The target is a response regulatory domain-containing protein from Spirosomataceae.

Target sequence: MKRVLIIDDEEDICILLQRYLSKNSMDVSYENTLTDGLTAIKRTKPDVVLLDNNLPDGLGINHINSIKTQFPEIKVYMISAYSSLQNEATQNGADRFIPKPFELSTIVNLIK

Starting binder sequence: MSLYERFKKKLRKKAKKYGLSPEAIRKAEELFKKAKTDDDYVALYVTAIVNGEKKVLYFFLDLKDQ

Structure prediction before any mutation:
């Protein structure tokens, strides 16, 4: 069973993803801030992190490299409405870039 | 509270938080009317311009929670 952590300050997308991914046999949690998200990564070491960029306490893209350096086995998928961030996210070590809006089935297929 | 009233409450909160234009608000209401219901929830998204930048705003309304 894949363990998925969502880091996004929008409660509605977090709950939507949690509901949909759980129906697809995934163990899903979420945090609404970058600080809480980084703490949860260290505590639980999820298999996949779905990382939004615009968080109330910072930019997710600035933390991809440190997550991958400290936890190279964790998959980090960046989610953003800004496709212009794709190259920087990839250079920082993101395993995938997922544009908003996205199909929920696409997320399931990337994590399985 | 009815599903539509719950949606309008969320829409007003997001409109205030992000400074949504009247056009974005009207678009969100139109999309709510067309939203297909899962057994458990209604979900939709609206693309809007916020502070000159594209933002995708999601709405989730649980049908099994009161």
């Amino acid at each position: 069973m894949k363990r998925v952590l969502i880091i996004d300050d929008e409660e509605d997308i977090c709950i939507l993803l949690q509901r949909y991914l759980s129906k697809n046999s995934m163990d899903v949690s979420y945090e609404n801030t970058l600080t809480d998200g980084l703490t949860a990564i260290k505590r639980t070491k999820p298999d996949v992190v779905l990382l939004d960029n615009n968080l109330p306490d910072g930019l997710g893209i600035n933390h991809i490299n440190s997550i991958k350096t400290q936890f190279p086995e964790i998959k980090v998928y960046m989610i953003s409405a800004y496709s212009s961030l794709q190259n920087e996210a990839t250079q920082n070590g993101a395993d995938r870039f997922i544009p908003k809006p996205f199909e929920l089935s696409t997320i399931v297929n990337l994590i399985k | 509270m009815s599903l539509y009233e719950r949606f309008k409450k969320k829409l007003r909160k997001k409109a205030k938080k992000y400074g949504l234009s009247p056009e974005a608000i009207r678009k969100a209401e139109e999309l709510f009317k067309k939203a297909k219901t899962d057994d458990d929830y209604v979900a939709l998204y609206v693309t809007a311009i916020v502070n000159g930048e594209k933002k995708v705003l999601y709405f989730f309304l649980d049908l099994k929670d009161q």

All structures and binding changes described here are computational predictions, not experimental observations.

Given K55I and Y58W in the binder's second strand, the model expects greatly diminished binding. In the starting design, K55 makes no steady contact, while Y58 rests against target I13 and hydrogen-bonds to the backbone of target F102. Tryptophan is bulkier and lacks the tyrosine hydroxyl, so it may fit this site poorly. The variant has no reliable placement on the target, however, and the effects of the two changes cannot be separated. The starting design remains the parent sequence.

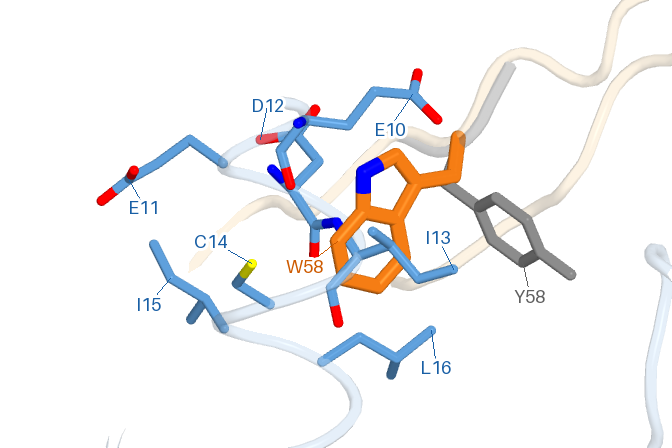
Y58W, laid onto the parent's pose near target E10 to L16, with the old side chain in gray, the new one in orange and target residues in blue. Throughout, dashed lines are the polar contacts of just the one model drawn; the description keeps to bonds found in a majority of the models.

For the design with L57H and F60Y, both in the second strand, predicted affinity falls relative to the parent sequence. L57 only grazes target E10, whereas histidine hydrogen-bonds to it. Y60 keeps the phenylalanine's contacts with target D12, I15 and L16, and adds packing and a hydrogen bond with R19. Elsewhere the polar contacts shift: binder K14, Y18 and D40 find new partners, but the salt bridges from D40 to target K23 and from D62 to target R19 disappear, as does K54's backbone hydrogen bond to target Y82. These losses may outweigh the gains, and neither change is kept.

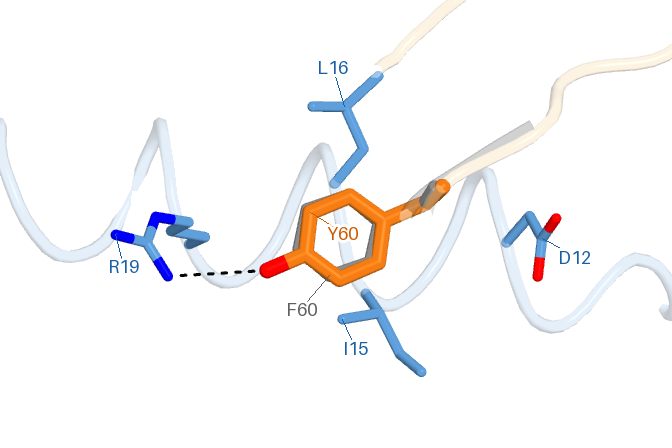
F60Y beside target D12, I15, L16 and R19.

The loop change D40S has essentially no effect on predicted binding. The aspartate forms a salt bridge with target K23, while serine hydrogen-bonds to R19 on the same target helix. One polar contact appears to substitute for another, suggesting that a negative charge is not essential here. The parent sequence stays as it is.

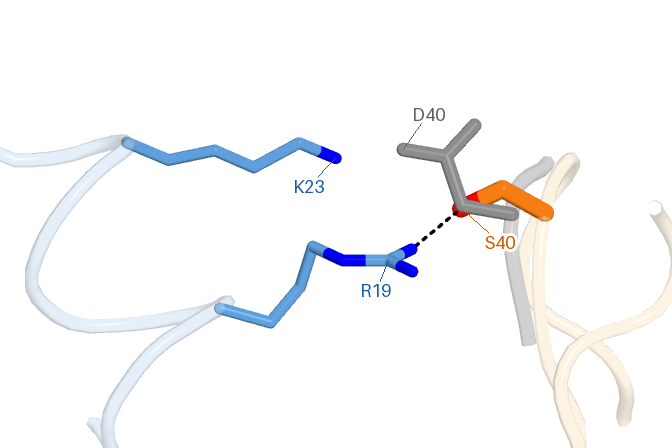
D40S with target R19 and K23.

With K17R in the first helix and Y58W in the second strand, the computed change in binding is a large decrease. Arginine turns a marginal contact with target D9 into a salt bridge. W58 lies against target I13, L16 and P101, but does not make the hydrogen bond to F102. Binder E53 also loses its contacts with target Y82, and binder K10 stops packing against target D12. The larger ring may gain local contact at the expense of the overall fit, although this pair does not isolate it.

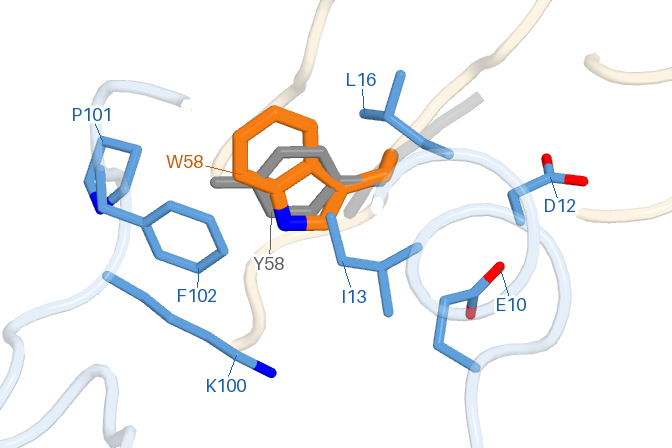
Y58W among target residues including I13, L16, P101 and F102.

Given Y58W together with the loop change K64R, binding is again expected to be much diminished. K64 has no lasting contact with the target, and arginine preserves its charge. The model cannot place this variant with confidence. Three different pairings with Y58W have now fared alike, which casts suspicion on the tryptophan and says little about its companions.

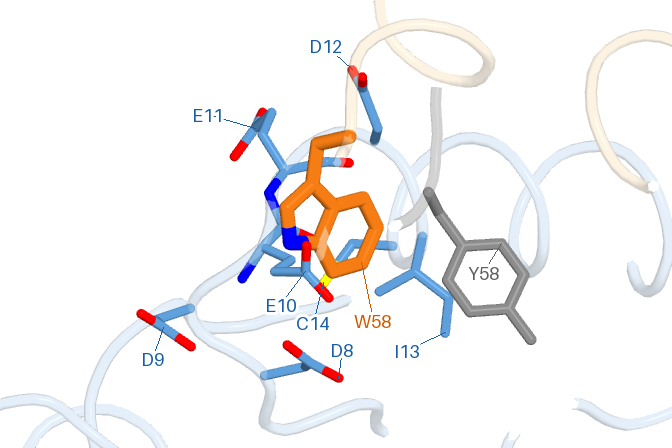
Y58W, overlaid on the parent's pose near target D8 to C14.

For the K10L variant, predicted affinity falls sharply. Binder K10, in the first helix, both packs against target D12 and forms a salt bridge with it. Leucine retains the packing but cannot pair with the carboxylate. New contacts appear with target E10 and A81, while binder E53 loses its hold on target Y82. The likely lesson is that a nonpolar side chain is a poor replacement for a positive charge beside this acidic residue.

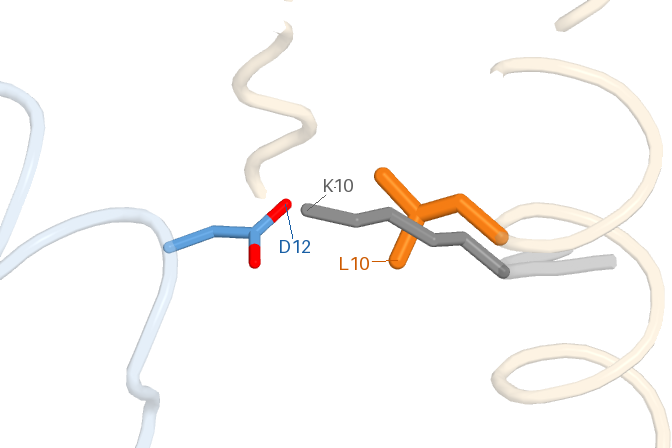
K10L next to target D12.

E53L, in the second strand, is predicted to be strongly unfavorable. The glutamate lies against target Y82 and hydrogen-bonds to it. Leucine could offer the ring a nonpolar surface, but its side chain cannot accept a hydrogen bond. No dependable complex emerges, which suggests that the polar part of this contact matters.

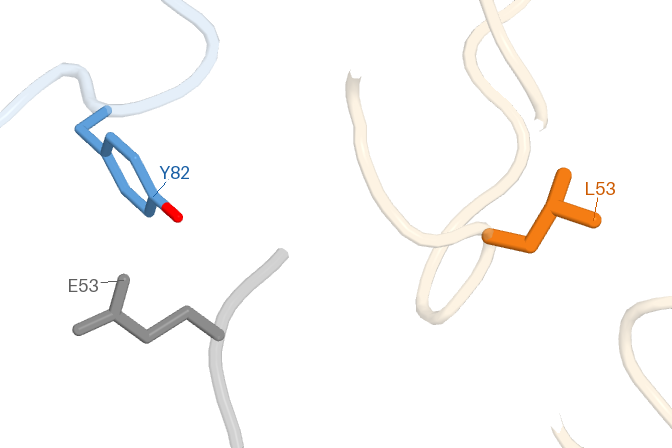
E53L, superimposed on the parent's pose beside target Y82.

With E53A and V56I, both in the second strand, the modelled result is a large decrease in binding. Alanine removes the carboxylate and most of the side chain that meets target Y82. Isoleucine adds a carbon where V56 already sits against target K100 and P101. The variant's position on the target is uncertain. In light of E53L, losing the glutamate could be explanation enough, so the effect of V56I remains unknown.

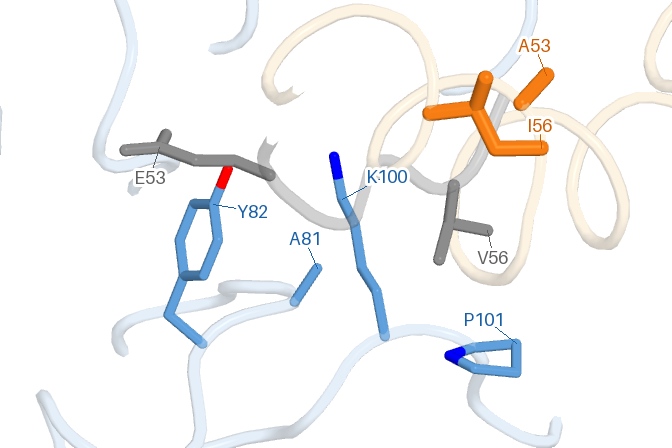
V56I and E53A, laid onto the parent's pose with target A81, Y82, K100 and P101.

Given F59E, the model expects far weaker binding and finds no convincing arrangement of the two proteins. F59, in the second strand, only brushes target D12, so little direct contact is at stake. Glutamate may be repelled by that aspartate, or the phenylalanine may be needed to support the binder's own fold. The contacts do not distinguish these possibilities.

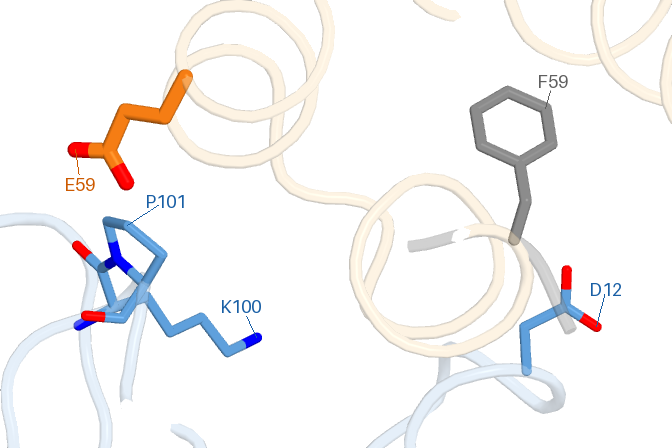
F59E, overlaid on the parent's pose near target D12, K100 and P101.

For the D38R variant, predicted affinity falls steeply. In the parent sequence, this loop aspartate forms a salt bridge with target K23. Arginine reverses the charge and puts a long, positive side chain near the lysine. The model gives no trustworthy pose, but repulsion is a plausible cause, separate from the simple loss of the salt bridge.

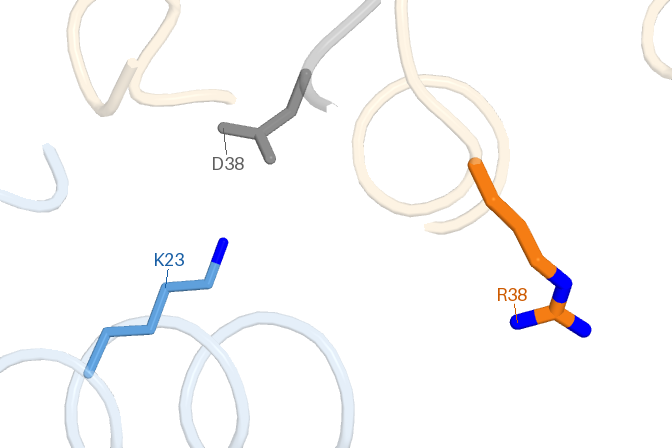
D38R, superimposed on the parent's pose beside target K23.

Y18K in the first helix, combined with A43L in the first strand, is computed to be strongly unfavorable. Y18 has only a glancing contact with target E10, while the small A43 packs against target L16. Lysine might seem suited to an acidic neighbor, and leucine to a hydrophobic one, yet the variant cannot be placed reliably. Leucine may crowd L16, or removing the tyrosine may unsettle the binder. Neither change is tested alone.

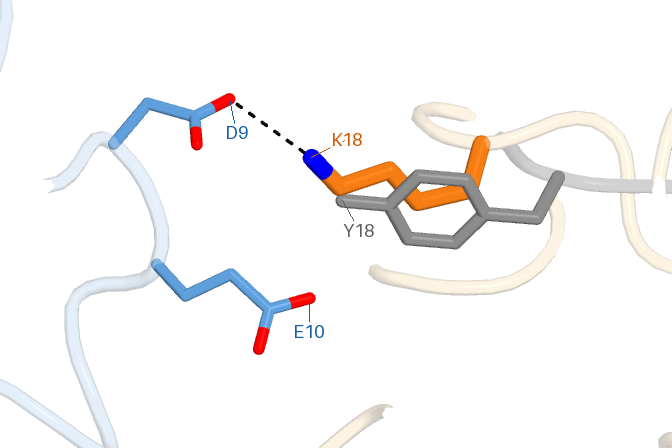
Y18K near target D9 and E10.

With K10I, the predicted change in binding is a large decrease, and the bound arrangement becomes uncertain. Like leucine at this position, isoleucine cannot reproduce the salt bridge to target D12. Its branching close to the backbone also suits a helix less well. The similar outcomes of two hydrophobic replacements support the inference that the lysine's charge is important.

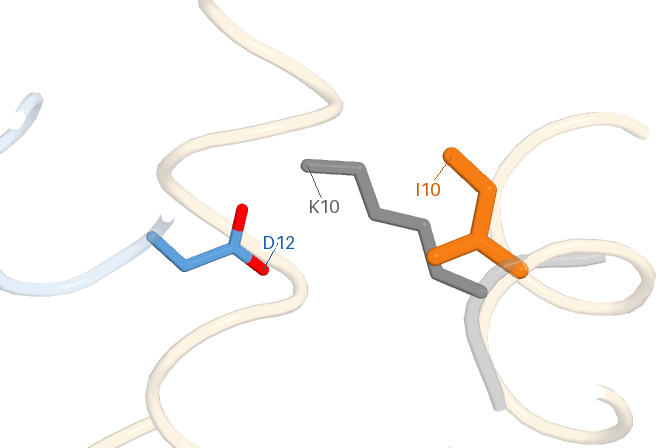
K10I, laid onto the parent's pose next to target D12.

Given L57V in the second strand and K64R in a loop, the model expects improved binding. Valine, like the leucine before it, scarcely reaches target E10. R64 comes close to target R19, a meeting of like charges that offers no obvious benefit. The new contacts belong to binder Y58, which packs against target E10 and makes a backbone hydrogen bond to it. Valine favors strand conformations and may help position its neighbor, but the gain cannot be assigned to either change. Both are carried forward in the new parent sequence.

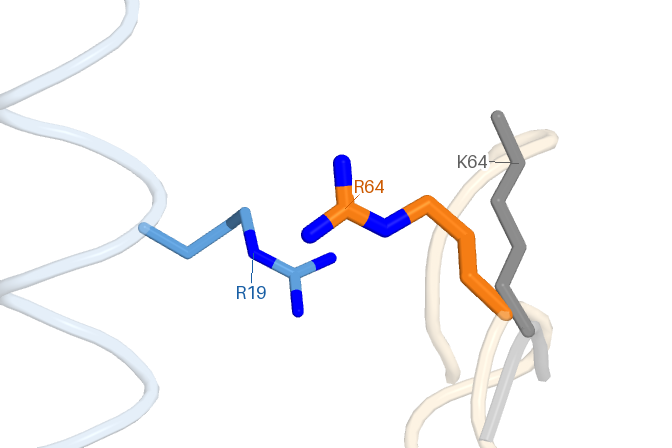
K64R near target R19.

For the K14L variant of this new parent, predicted affinity falls greatly. Binder K14 lies one helical turn from K10 and also forms a salt bridge with target D12. Leucine removes that charge, and the model no longer settles on a credible complex. The target aspartate appears to need both lysines, since neither makes up for the loss of the other.

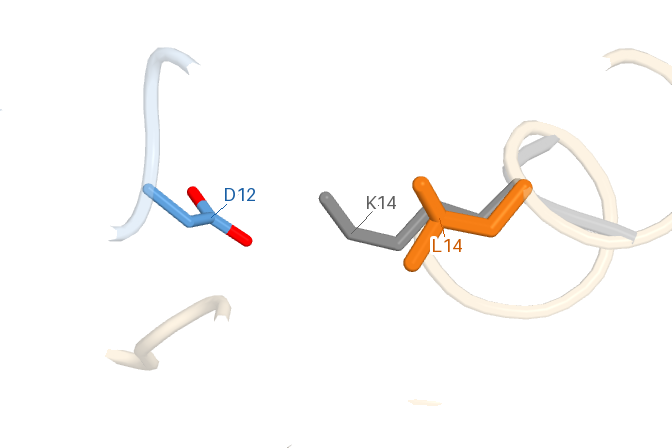
K14L, overlaid on the parent's pose beside target D12.

The loop change D38Y is predicted to be favorable. In the current parent sequence, D38 makes only slight contact with target K23, so there is little to lose, and the tyrosine makes no steady contact of its own. Binder D40 gains a salt bridge with target R19 and binder F60 packs against the same arginine, while Y58 gives up its packing on target E10. The benefit therefore seems indirect, perhaps arising from a small adjustment of the loop. Unlike arginine at this position, tyrosine brings no positive charge toward K23. D38Y joins the parent sequence.

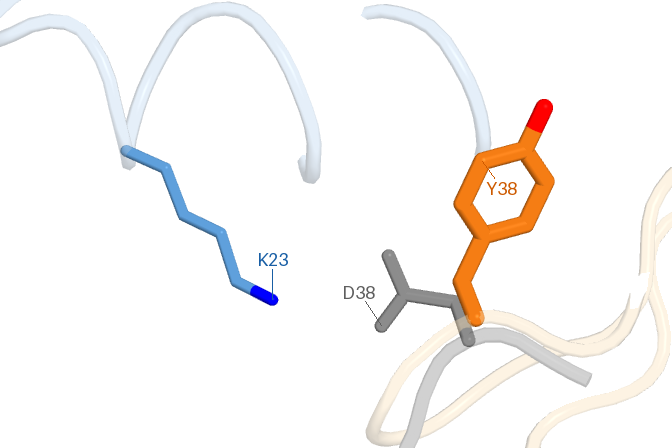
D38Y with target K23.

With Y58W alone, the computed change in binding is a large decrease. In this parent, Y58 packs against target I13 and no longer shows the hydrogen bond to F102, yet replacing it still leaves the complex without a reliable pose. This design isolates the change shared by several earlier pairs. It points to the size or shape of tryptophan as the difficulty, more than to the missing hydroxyl.

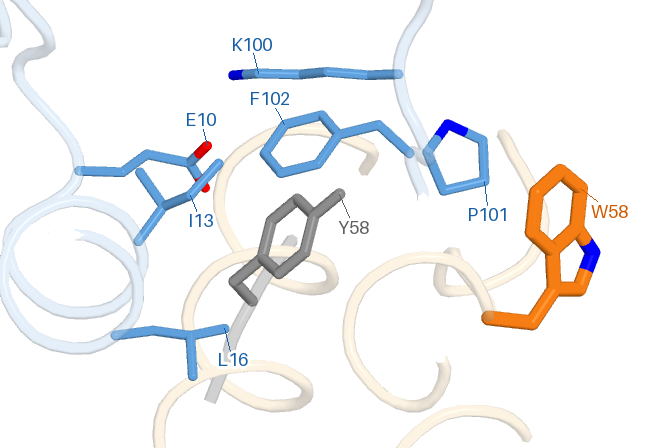
Y58W, superimposed on the parent's pose among target residues including I13, L16, P101 and F102.

Given K8M in the first helix, the model expects greatly diminished binding and cannot position the binder with confidence. K8 has no steady contact with the target, so the interface contacts do not explain the result. An effect on the binder's fold or overall charge is possible.

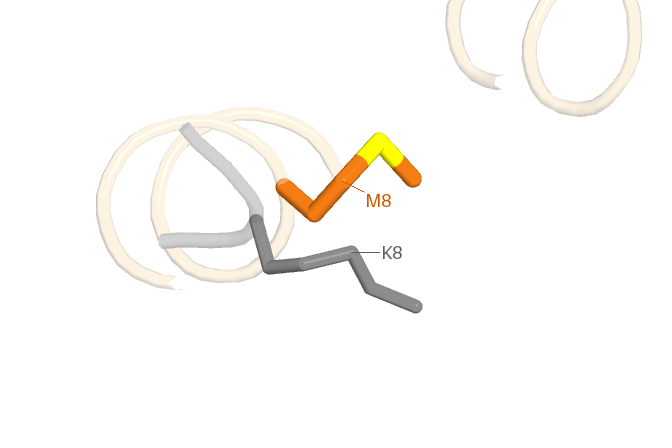
K8M, laid onto the parent's pose, with no target residue close enough to be drawn.

For the design with E53R and Y58W, both in the second strand, predicted affinity falls far below that of the parent sequence. Arginine replaces the hydrogen-bond acceptor facing target Y82 with a longer, positively charged donor, and tryptophan again replaces the tyrosine on target I13. No well-defined complex results. Because Y58W alone has a similar outcome, this design reveals little about arginine at position 53.

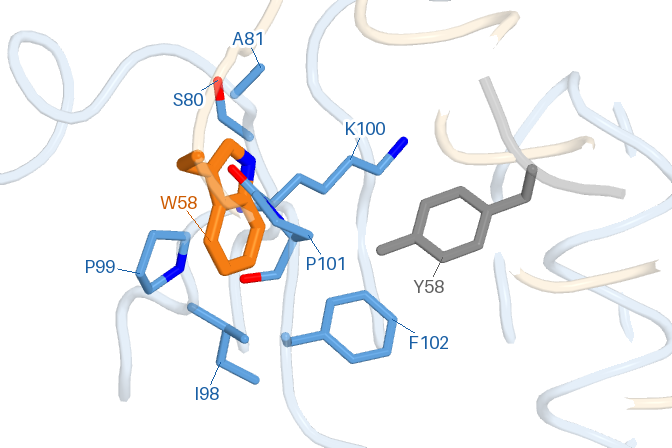
Y58W, overlaid on the parent's pose near target S80, A81 and I98 to F102.

The best design carries D38Y, L57V and K64R. It is predicted to bind far better than the starting design, and its interface is modelled with confidence.

Final binder sequence: MSLYERFKKKLRKKAKKYGLSPEAIRKAEELFKKAKTYDDYVALYVTAIVNGEKKVVYFFLDLRDQ

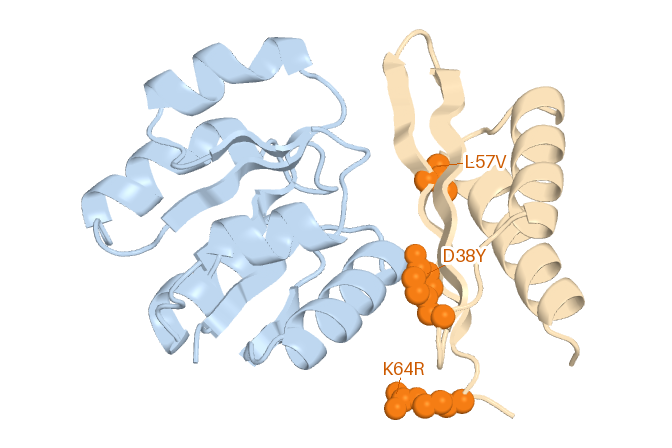
The whole final complex, with the target in pale blue, the binder in pale orange and the side chains that differ from the start as orange spheres.

The predictions favor a binder that lays its strands across the target's hydrophobic patch and matches the charges around it. Binder Y58 covers target I13, and F60 packs against D12, I15, L16 and R19 while making a backbone hydrogen bond to D12. Binder Y41 and A43 also meet target L16, and Y45 and V56 meet P101. These positions carry aromatic or small nonpolar side chains, and no design that enlarges one is predicted to gain, though only Y58W is tested alone.

Around this patch, the model favors lysines at binder positions 10 and 14 for target D12, and glutamate at 53 for target Y82, which also hydrogen-bonds to the backbone of binder K54. Binder D40 and D62 complement the basic surface formed by target R19 and K23, although serine serves about as well at 40. Tyrosine at 38, and valine at 57 together with arginine at 64, improve predicted binding, apparently by helping other residues make contact.

The changes to avoid, according to the predictions, are tryptophan at 58, hydrophobic replacements at 10, 14 or 53, arginine at 38, glutamate at 59 and methionine at 8. The last two show that a residue with little or no contact with the target is not necessarily free to change.